# Fitting a minibinder to a nucleotidyltransferase domain

How can a small protein cover exposed hydrophobic side chains while satisfying the charges around them? That is the problem posed by this site on a nucleotidyltransferase domain-containing protein from Rhodothermales, where helical leucines and a valine lie among aspartates and a lysine.

Target sequence: MTAVLPDSTPPHVRAALAEAKARLEAIYGDRLVRVVLYGSRARGDARPDSDVDLLVVLRGDYQAHRELKDRLVPVTLDLLDRYGVAVSAQPYGDGELRNHTLTFPRNVDREGVTL

Starting binder, 94 residues: GPDRIRFQWLDESGRPLEGETVRPTPEEAERVIREEAQFFPALEIRVPKAAASVEDFARLMRAVGELPKVEDLQVRNTSDGYLIANARLRPRPQ

Structure prediction before any mutation:
């Protein structure tokens, strides 16, 4: 399924996002609920050098996510090396999102693009 | 540009350790990462975009990723012309 990205999204960012999603699916498998692009890249007001902000929503508790966080390091490295894109991928459990302030989950729900 | 690559060694809480900010060339920065970073719990690297190419920055980040037991690596651009990396490492005791 292809995400609906803002028309202004550069081709190399589109490629980085596609690879990021594929890598995250491989790392987390059935634990992956969704990958959400948020921030300026989702809103369509990014600068050319804007970061790519990803929320990685995982099924399960916080301890399982913490144990797997280091698996995101190779993804960050490879996307920087291959595409020149600084990616911030933040894992969260689906129960964790319920414990955040209403502002943060609402902003992601309003402005996020599920990849 | 006028500024060079800067290292800020951090304690386990993410606060600056007393004393040291280092401003190496990209080659020296890579050497410092590979030889010294393992002794600190965390590290912030500030790279002026005028001082190093994206390729140089990616090479430095690869060096960080090849360290033993990197727990987290965050990379971001700033609006004032830097690429910044924050890495959490595990120090050896002693």
């Amino acid at each position: 399924m292809t995400a609906v990205l803002p028309d202004s999204t550069p081709p190399h960012v589109r490629a980085a996002l596609a690879e990021a999603k594929a890598r995250l699916e491989a790392i987390y498998g059935d634990r992956l609920v969704r990958v959400v692009l948020y921030g300026s890249r989702a809103r369509g007001d990014a600068r050319p050098d804007s970061d790519v902000d990803l929320l990685v929503v995982l099924r399960g508790d916080y301890q399982a996510h913490r144990e797997l966080k280091d698996r995101l390091v190779p993804v960050t490295l490879d996307l920087l090396d291959r595409y020149g894109v600084a990616v911030s991928a933040q894992p969260y459990g689906d129960g964790e999102l319920r414990n955040h302030t209403l502002t943060f989950p609402r902003n992601v729900d309003r402005e996020g693009v599920t990849l | 540009g006028p500024d060079r690559i800067r290292f800020q060694w951090l304690d386990e809480s993410g606060r600056p350790l007393e004393g040291e900010t280092v401003r190496p060339t990209p080659e020296e920065a890579e050497r410092v990462i590979r030889e010294e970073a393992q002794f600190f719990p965390a590290l912030e690297i500030r790279v002026p975009k005028a001082a190093a190419s994206v390729e140089d920055f990616a090479r430095l980040m690869r060096a960080v990723g090849e360290l033993p037991k990197v727990e987290d690596l965050q990379v971001r651009n700033t609006s004032d012309g830097y690429l910044i990396a924050n890495a959490r490492l595990r120090p050896r005791p002693q």

All structures here are predicted, and every change in binding is computed from them rather than measured. Each mutant carries replacements in the parent sequence, meaning the best binder so far, which changes only when a mutant outranks it.

## 1. Position 75

Problem: Valine 75, on binder strand 4, rests against target Thr76. Does changing valine 75 to histidine bring about stronger predicted binding than the parent's?

Solution: No, predicted binding weakens sharply, with no reliable bound arrangement. A larger, polar ring probably fits this spot poorly.

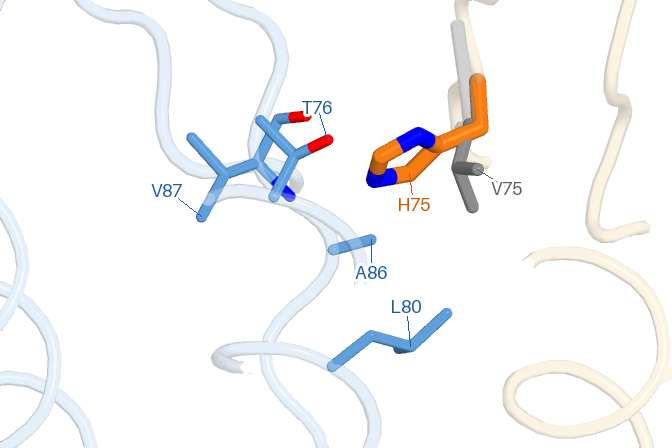
Valine 75 (gray) to histidine (orange), with target Thr76, Leu80, Ala86 and Val87 in blue. These views use one predicted model apiece and draw its polar contacts as dashes; the discussion ignores those that don't recur across predictions.

## 2. Positions 62 and 77

Problem: Arg62 on binder helix 2 forms salt bridges with target Asp78 and Asp81, while Asn77 on strand 4 hydrogen-bonds to target Asp49 and Asp51. Following arginine 62 to lysine and asparagine 77 to serine, how does the binder compare?

Solution: It is predicted to bind worse, and its placement is uncertain. Both shorter side chains may struggle to reach their partners.

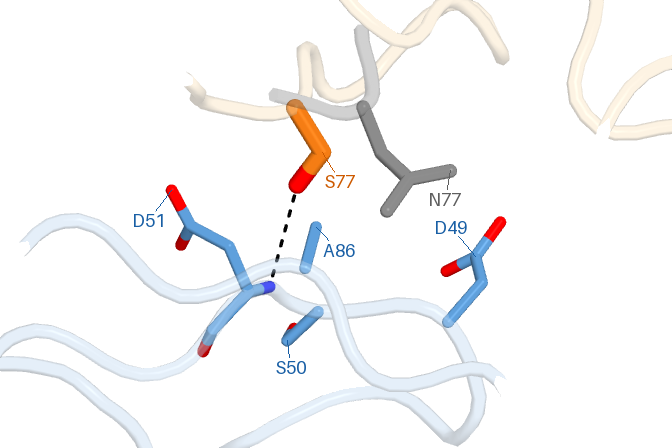
Asparagine 77 to serine, near target Asp49 and Asp51.

## 3. Positions 58 and 73

Problem: Binder Ala58, on helix 2, meets target Leu80 and Asp81; binder Leu73, on strand 4, meets target Val73 and Leu77. What's the likely effect of alanine 58 to leucine with leucine 73 to tyrosine?

Solution: Likely a large loss in modelled binding. No convincing complex forms, perhaps because either bulkier residue crowds the target helix.

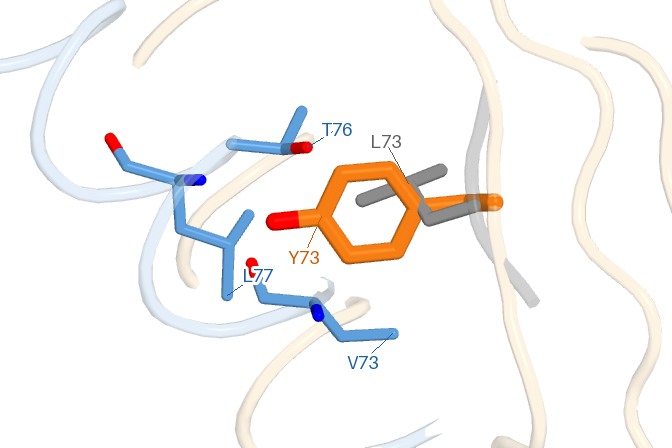
Leucine 73 to tyrosine, overlaid on the parent's pose beside target Val73, Thr76 and Leu77.

## 4. Position 77

Problem: Binder Asn77 bonds to the target loop carrying Asp49 and Asp51. Evaluate asparagine 77 to lysine: better binder, worse binder, or equivalent?

Solution: A far worse binder in the prediction, with no settled placement. A positive charge apparently cannot substitute for the short amide's hydrogen-bonding geometry, even beside aspartates.

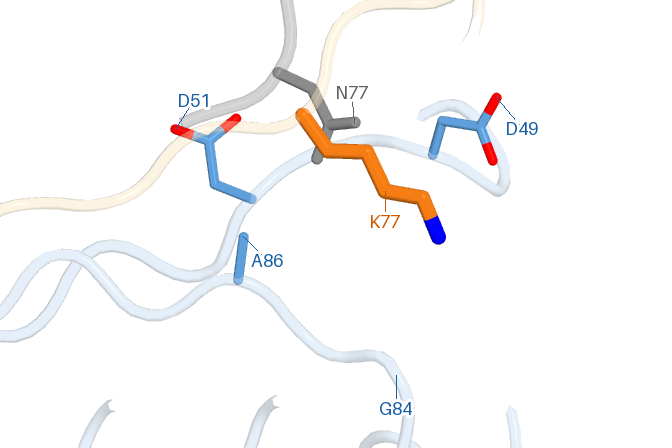
Asparagine 77 to lysine, near target Asp49 and Asp51.

## 5. Position 62

Problem: Binder Arg62 pairs with target Asp78 and Asp81. Does changing arginine 62 to leucine strengthen predicted binding?

Solution: No, computed binding falls steeply. The new contacts are uncertain, but leucine cannot form salt bridges and probably leaves both aspartates unpartnered.

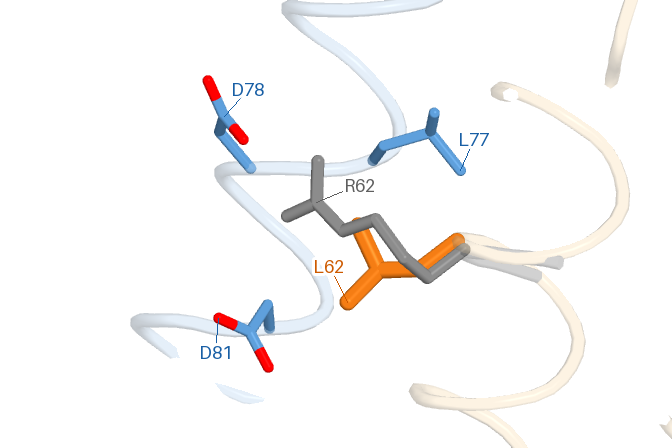
Arginine 62 to leucine, overlaid on the parent's pose beside target Leu77, Asp78 and Asp81.

## 6. Positions 75 and 76

Problem: On binder strand 4, Val75 touches target Thr76, and Arg76 grazes target Asp51 and Ala86. Following valine 75 to asparagine and arginine 76 to glutamate, how does the binder compare?

Solution: It is predicted to bind far worse and cannot be placed reliably. Lost nonpolar packing, repulsion from target Asp51, or both could be responsible.

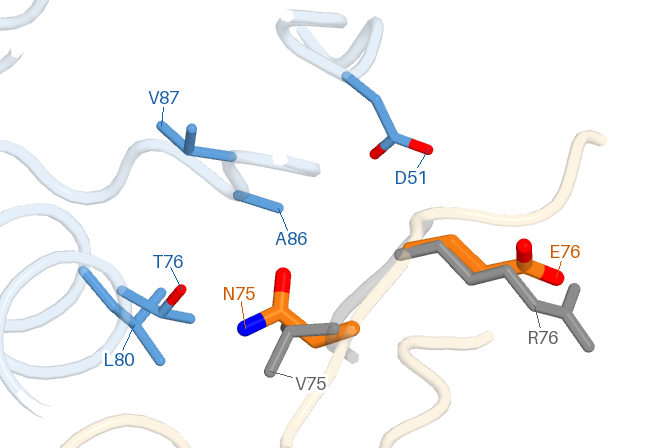
Valine 75 to asparagine and arginine 76 to glutamate, overlaid on the parent's pose near target Asp51, Thr76 and Ala86.

## 7. Position 37

Problem: Ala37, on binder helix 1, has no consistent target contact. What's the likely effect of alanine 37 to leucine?

Solution: Likely a loss in computed binding, with an uncertain bound arrangement. The contacts do not explain it.

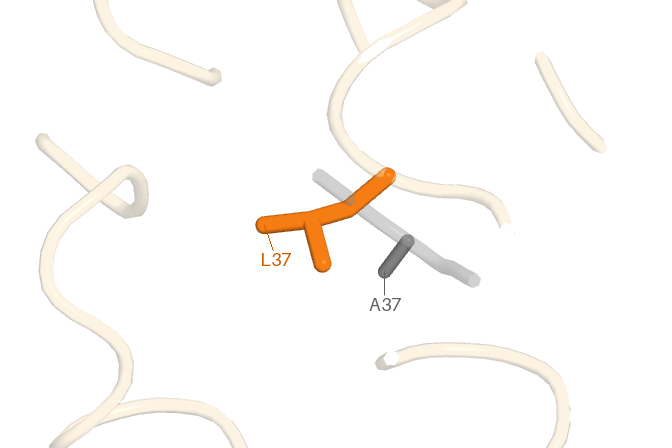
Alanine 37 to leucine, overlaid on the parent's pose, with no target residue close enough to draw.

## 8. Positions 70 and 77

Problem: Binder loop residue Val70 brushes target Asp70 and Val73, and binder Asn77 holds target Asp49 and Asp51. Evaluate valine 70 to leucine with asparagine 77 to tyrosine: better, worse, or equivalent?

Solution: A worse binder, as modelled, without a dependable pose. Losing the compact amide is a plausible cause, though the leucine may contribute.

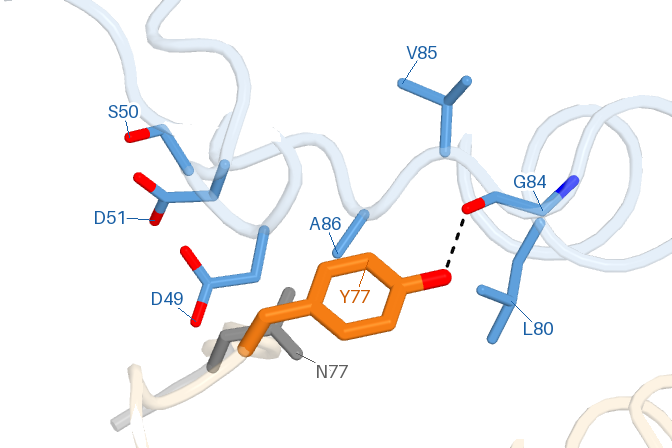
Asparagine 77 to tyrosine, near target Asp49, Asp51 and Ala86.

## 9. Position 62

Problem: Binder Arg62 bridges target Asp78 and Asp81. Does changing arginine 62 to phenylalanine bring about stronger predicted binding?

Solution: No, predicted binding weakens greatly, and no clear pose emerges. An aromatic ring fares as leucine does, suggesting that bulk cannot replace charge here.

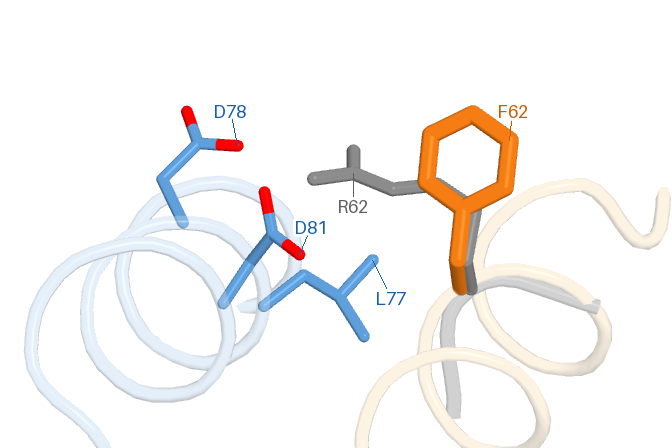
Arginine 62 to phenylalanine, overlaid on the parent's pose beside target Leu77, Asp78 and Asp81.

## 10. Positions 73 and 77

Problem: Binder Leu73 lies against target Val73 and Leu77, and binder Asn77 against target Asp49 and Asp51. Following leucine 73 to isoleucine and asparagine 77 to lysine, how does the binder compare?

Solution: It is expected to bind far worse, with unresolved contacts. The lysine alone causes a large loss, so this says little about isoleucine.

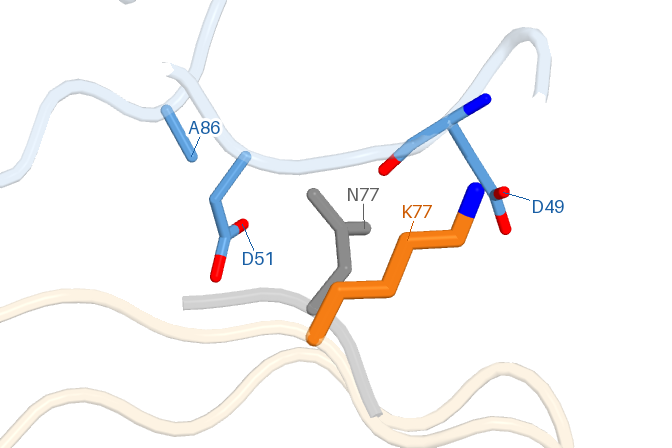
Asparagine 77 to lysine, overlaid on the parent's pose near target Asp49, Asp51 and Ala86.

## 11. Positions 62 and 77

Problem: Binder Arg62 engages the target's helical aspartates, and binder Asn77 its loop aspartates. What's the likely effect of arginine 62 to tyrosine with asparagine 77 to histidine?

Solution: Likely a large loss in predicted binding. The complex is poorly defined, possibly because both polar anchors are disturbed.

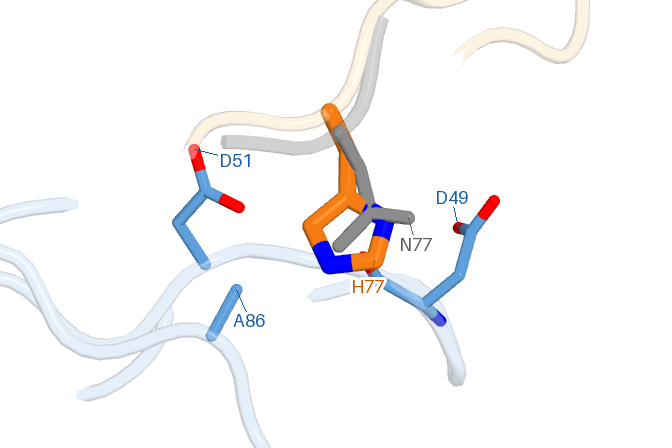
Asparagine 77 to histidine, overlaid on the parent's pose near target Asp49, Asp51 and Ala86.

## 12. Position 55

Problem: Glu55, on binder helix 2, makes no lasting target contact. Evaluate glutamate 55 to alanine: better, worse, or equivalent?

Solution: A better binder in the prediction, so Ala55 joins the parent sequence. It has no steady contact either, leaving the cause open. Alanine may stabilize the helix, or removing a negative charge may ease the approach to an acidic surface.

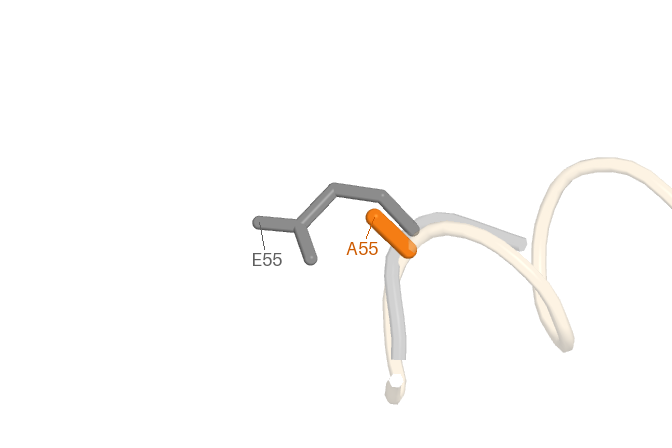
Glutamate 55 to alanine, with no target residue close enough to draw.

## 13. Position 73

Problem: Binder Leu73 nestles against target Val73 and Leu77. Does changing leucine 73 to histidine strengthen predicted binding over the new parent?

Solution: No, modelled binding drops sharply, leaving no trustworthy pose. A polar ring probably suits this hydrophobic patch poorly.

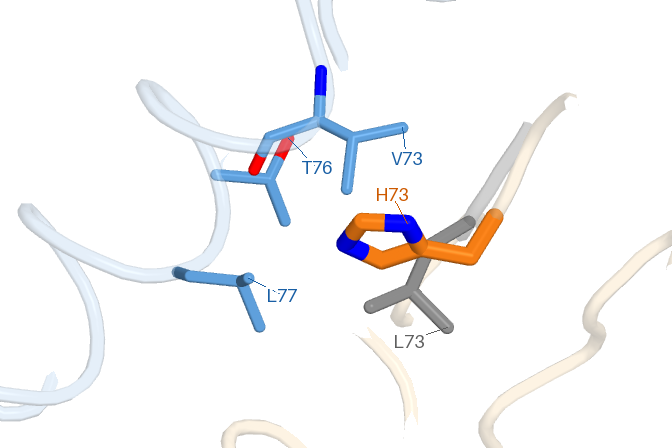
Leucine 73 to histidine, overlaid on the parent's pose beside target Val73, Thr76 and Leu77.

## 14. Positions 65 and 72

Problem: Gly65 on binder helix 2 skims target Val73 and Leu77; Asp72 on strand 4 forms a salt bridge with target Lys69. Following glycine 65 to lysine and aspartate 72 to glutamate, how does the binder compare?

Solution: It is predicted to bind far worse, and its position is unclear. The lysine might repel target Lys69, or the longer acid might misalign the bridge.

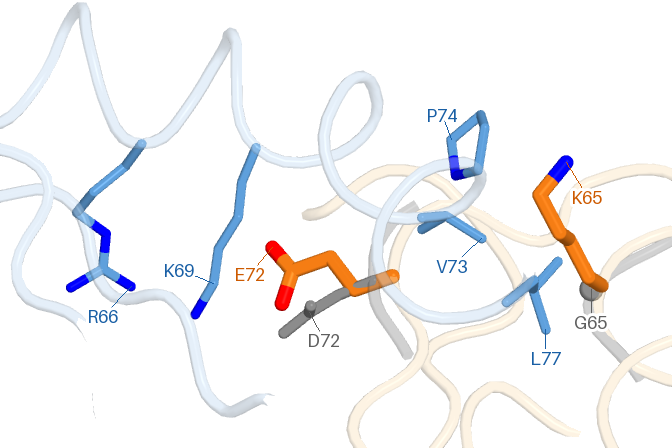
Glycine 65 to lysine and aspartate 72 to glutamate, overlaid on the parent's pose near target Arg66, Lys69 and Val73.

## 15. Positions 70 and 83

Problem: Binder Val70 just reaches target Asp70, and Leu83 on binder strand 5 has no regular target contact. What's the likely effect of valine 70 to isoleucine with leucine 83 to phenylalanine?

Solution: Likely a gain in computed binding, and both replacements carry forward. Binder Ile70 now packs against target Val73, Phe83 makes no steady contact, and binder Asn77 loses a hydrogen bond to target Asp51. Added hydrophobic packing may outweigh that loss, but neither replacement can be credited alone.

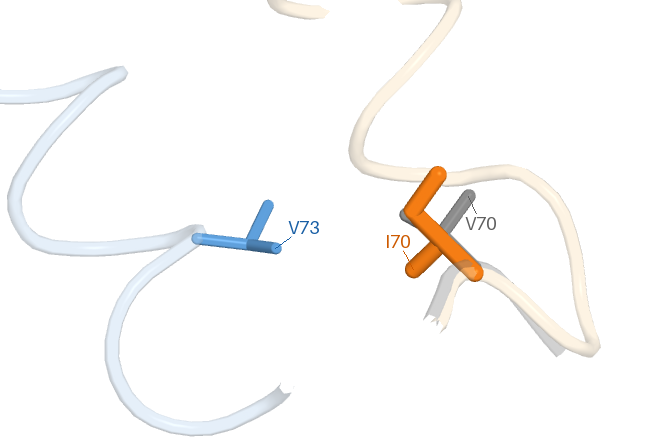
Valine 70 to isoleucine, beside target Val73.

## 16. Position 72

Problem: Binder Asp72 leans on target Lys69 and pairs with its charge. Evaluate aspartate 72 to isoleucine: better, worse, or equivalent?

Solution: A far worse binder, as computed, with no reliable placement. Losing the salt bridge is the probable cause.

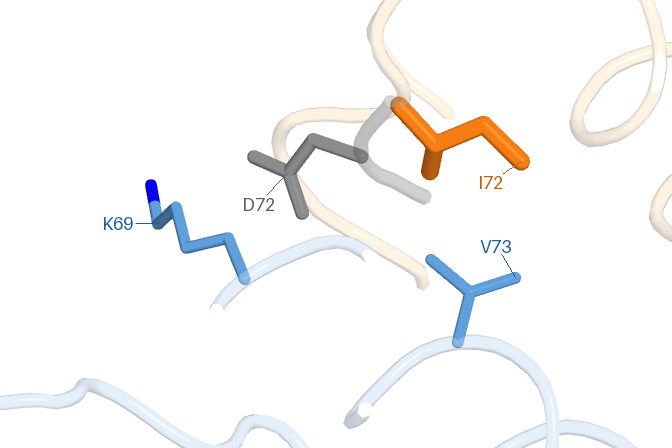
Aspartate 72 to isoleucine, near target Lys69 and Val73.

## 17. Positions 65 and 79

Problem: Binder Gly65 lightly touches target Val73 and Leu77, and binder loop residue Ser79 grazes target Arg47. Does changing glycine 65 to asparagine and serine 79 to arginine strengthen predicted binding?

Solution: Yes, stronger binding is predicted, and both enter the parent sequence. Binder Asn65 hydrogen-bonds with target Lys69, including its backbone, and rests on target Val73. Binder Arg79 only brushes target Asp49.

Elsewhere, binder Val54, Met61 and Ile70 gain packing against target Leu80, Leu77 and Lys69, respectively. Binder Ala58 and Met61 leave target Leu80, and binder Lys49 loses its salt bridge with target Asp49. The new hydrogen bonds may drive the gain, though arginine's charge could also help.

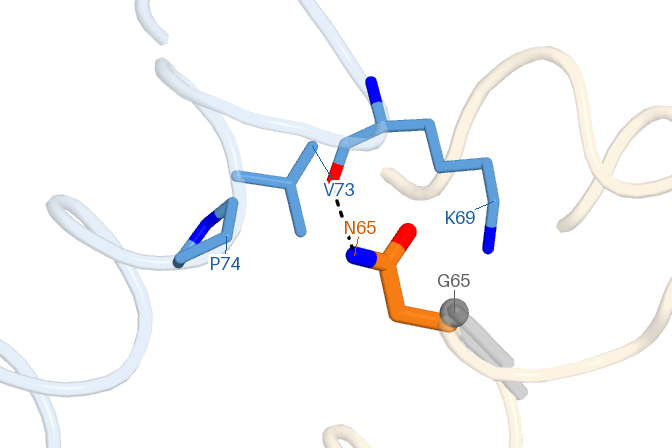
Glycine 65 to asparagine, with the old binder overlaid on the new pose near target Lys69, Val73 and Pro74.

## 18. Positions 65 and 74

Problem: Binder Asn65 engages target Lys69 and Val73, and Gln74 on strand 4 hydrogen-bonds to target Ser88. Following asparagine 65 to glutamine and glutamine 74 to leucine, how does the binder compare?

Solution: It is expected to bind far worse, with no well-defined complex. The longer amide may overshoot its partner, and leucine's side chain cannot hydrogen-bond; either could account for the loss.

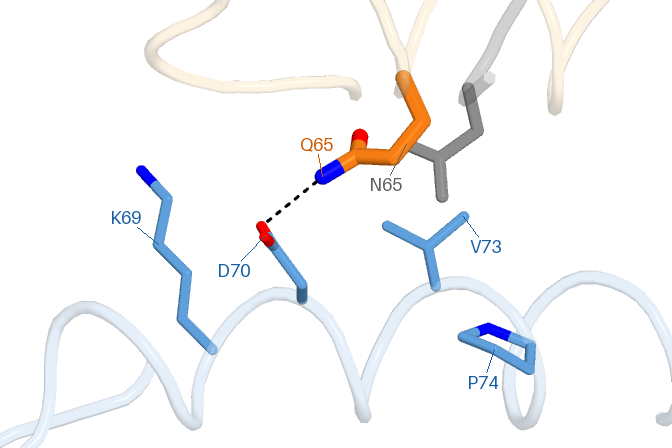
Asparagine 65 to glutamine, near target Lys69, Asp70 and Val73.

## 19. Position 65

Problem: Binder Asn65 bonds to target Lys69 and sits against target Val73. What's the likely effect of asparagine 65 to arginine?

Solution: Likely a large loss in predicted binding, with uncertain contacts. A long, positive side chain probably fits badly so near the target's backbone and Lys69.

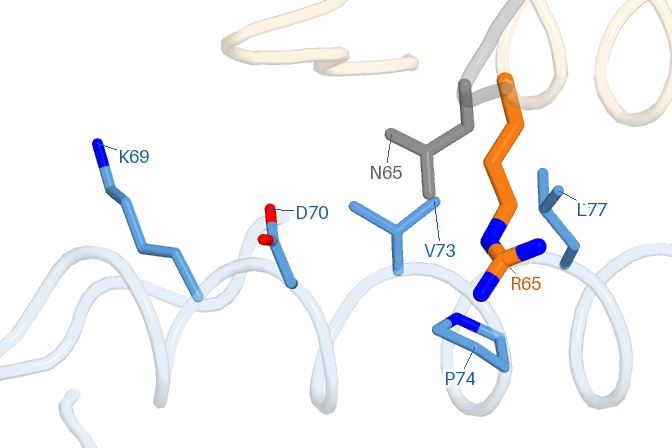
Asparagine 65 to arginine, near target Lys69, Val73 and Leu77.

## What this target wants

The best design is mutant 17, predicted to bind far better than the start through a confidently modelled interface. It carries glutamate 55 to alanine, glycine 65 to asparagine, valine 70 to isoleucine, serine 79 to arginine and leucine 83 to phenylalanine.

Final sequence: GPDRIRFQWLDESGRPLEGETVRPTPEEAERVIREEAQFFPALEIRVPKAAASVADFARLMRAVNELPKIEDLQVRNTRDGYFIANARLRPRPQ

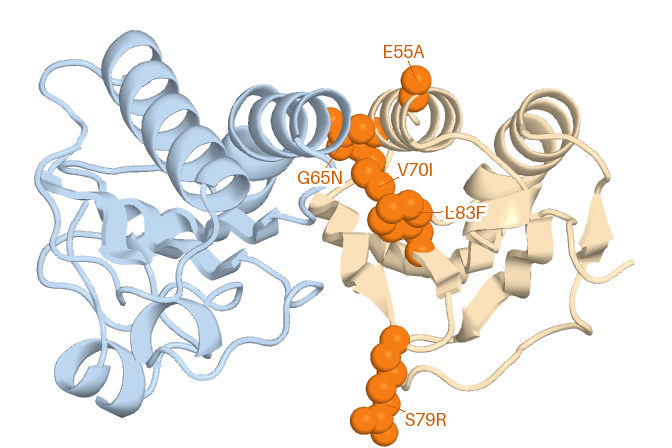
The final complex, with the target pale blue, the binder pale orange and side chains that differ from the start as orange spheres.

The predictions favor nonpolar cover for the target helix. In the final model, binder Val54, Phe57 and now Phe83 gather on target Leu80, binder Met61 meets target Leu77, and binder Leu73 meets target Val73. Binder Ile70 lies against target Lys69.

Around that patch, they favor closely matched polar groups: binder Arg62 for target Asp78 and Asp81, binder Asn77 for the Asp49 and Asp51 loop, and binder Asn65 for the backbone of Lys69. Binder Gln74 keeps its hydrogen bond to target Ser88. Binder Asp72 and Val75 also appear worth keeping, although in the final model Asp72 packs against target Leu68 and neither retains its original contact. Away from the contacts, alanine is favored over glutamate at binder position 55.

On the binder, the predictions disfavor hydrophobic replacements at 62 and 72, histidine at 73 or 75, leucine at 37, and long positive side chains at 65 or 77. Even beside the target's acidic loop, they prefer a short amide that fits to a lysine of complementary charge.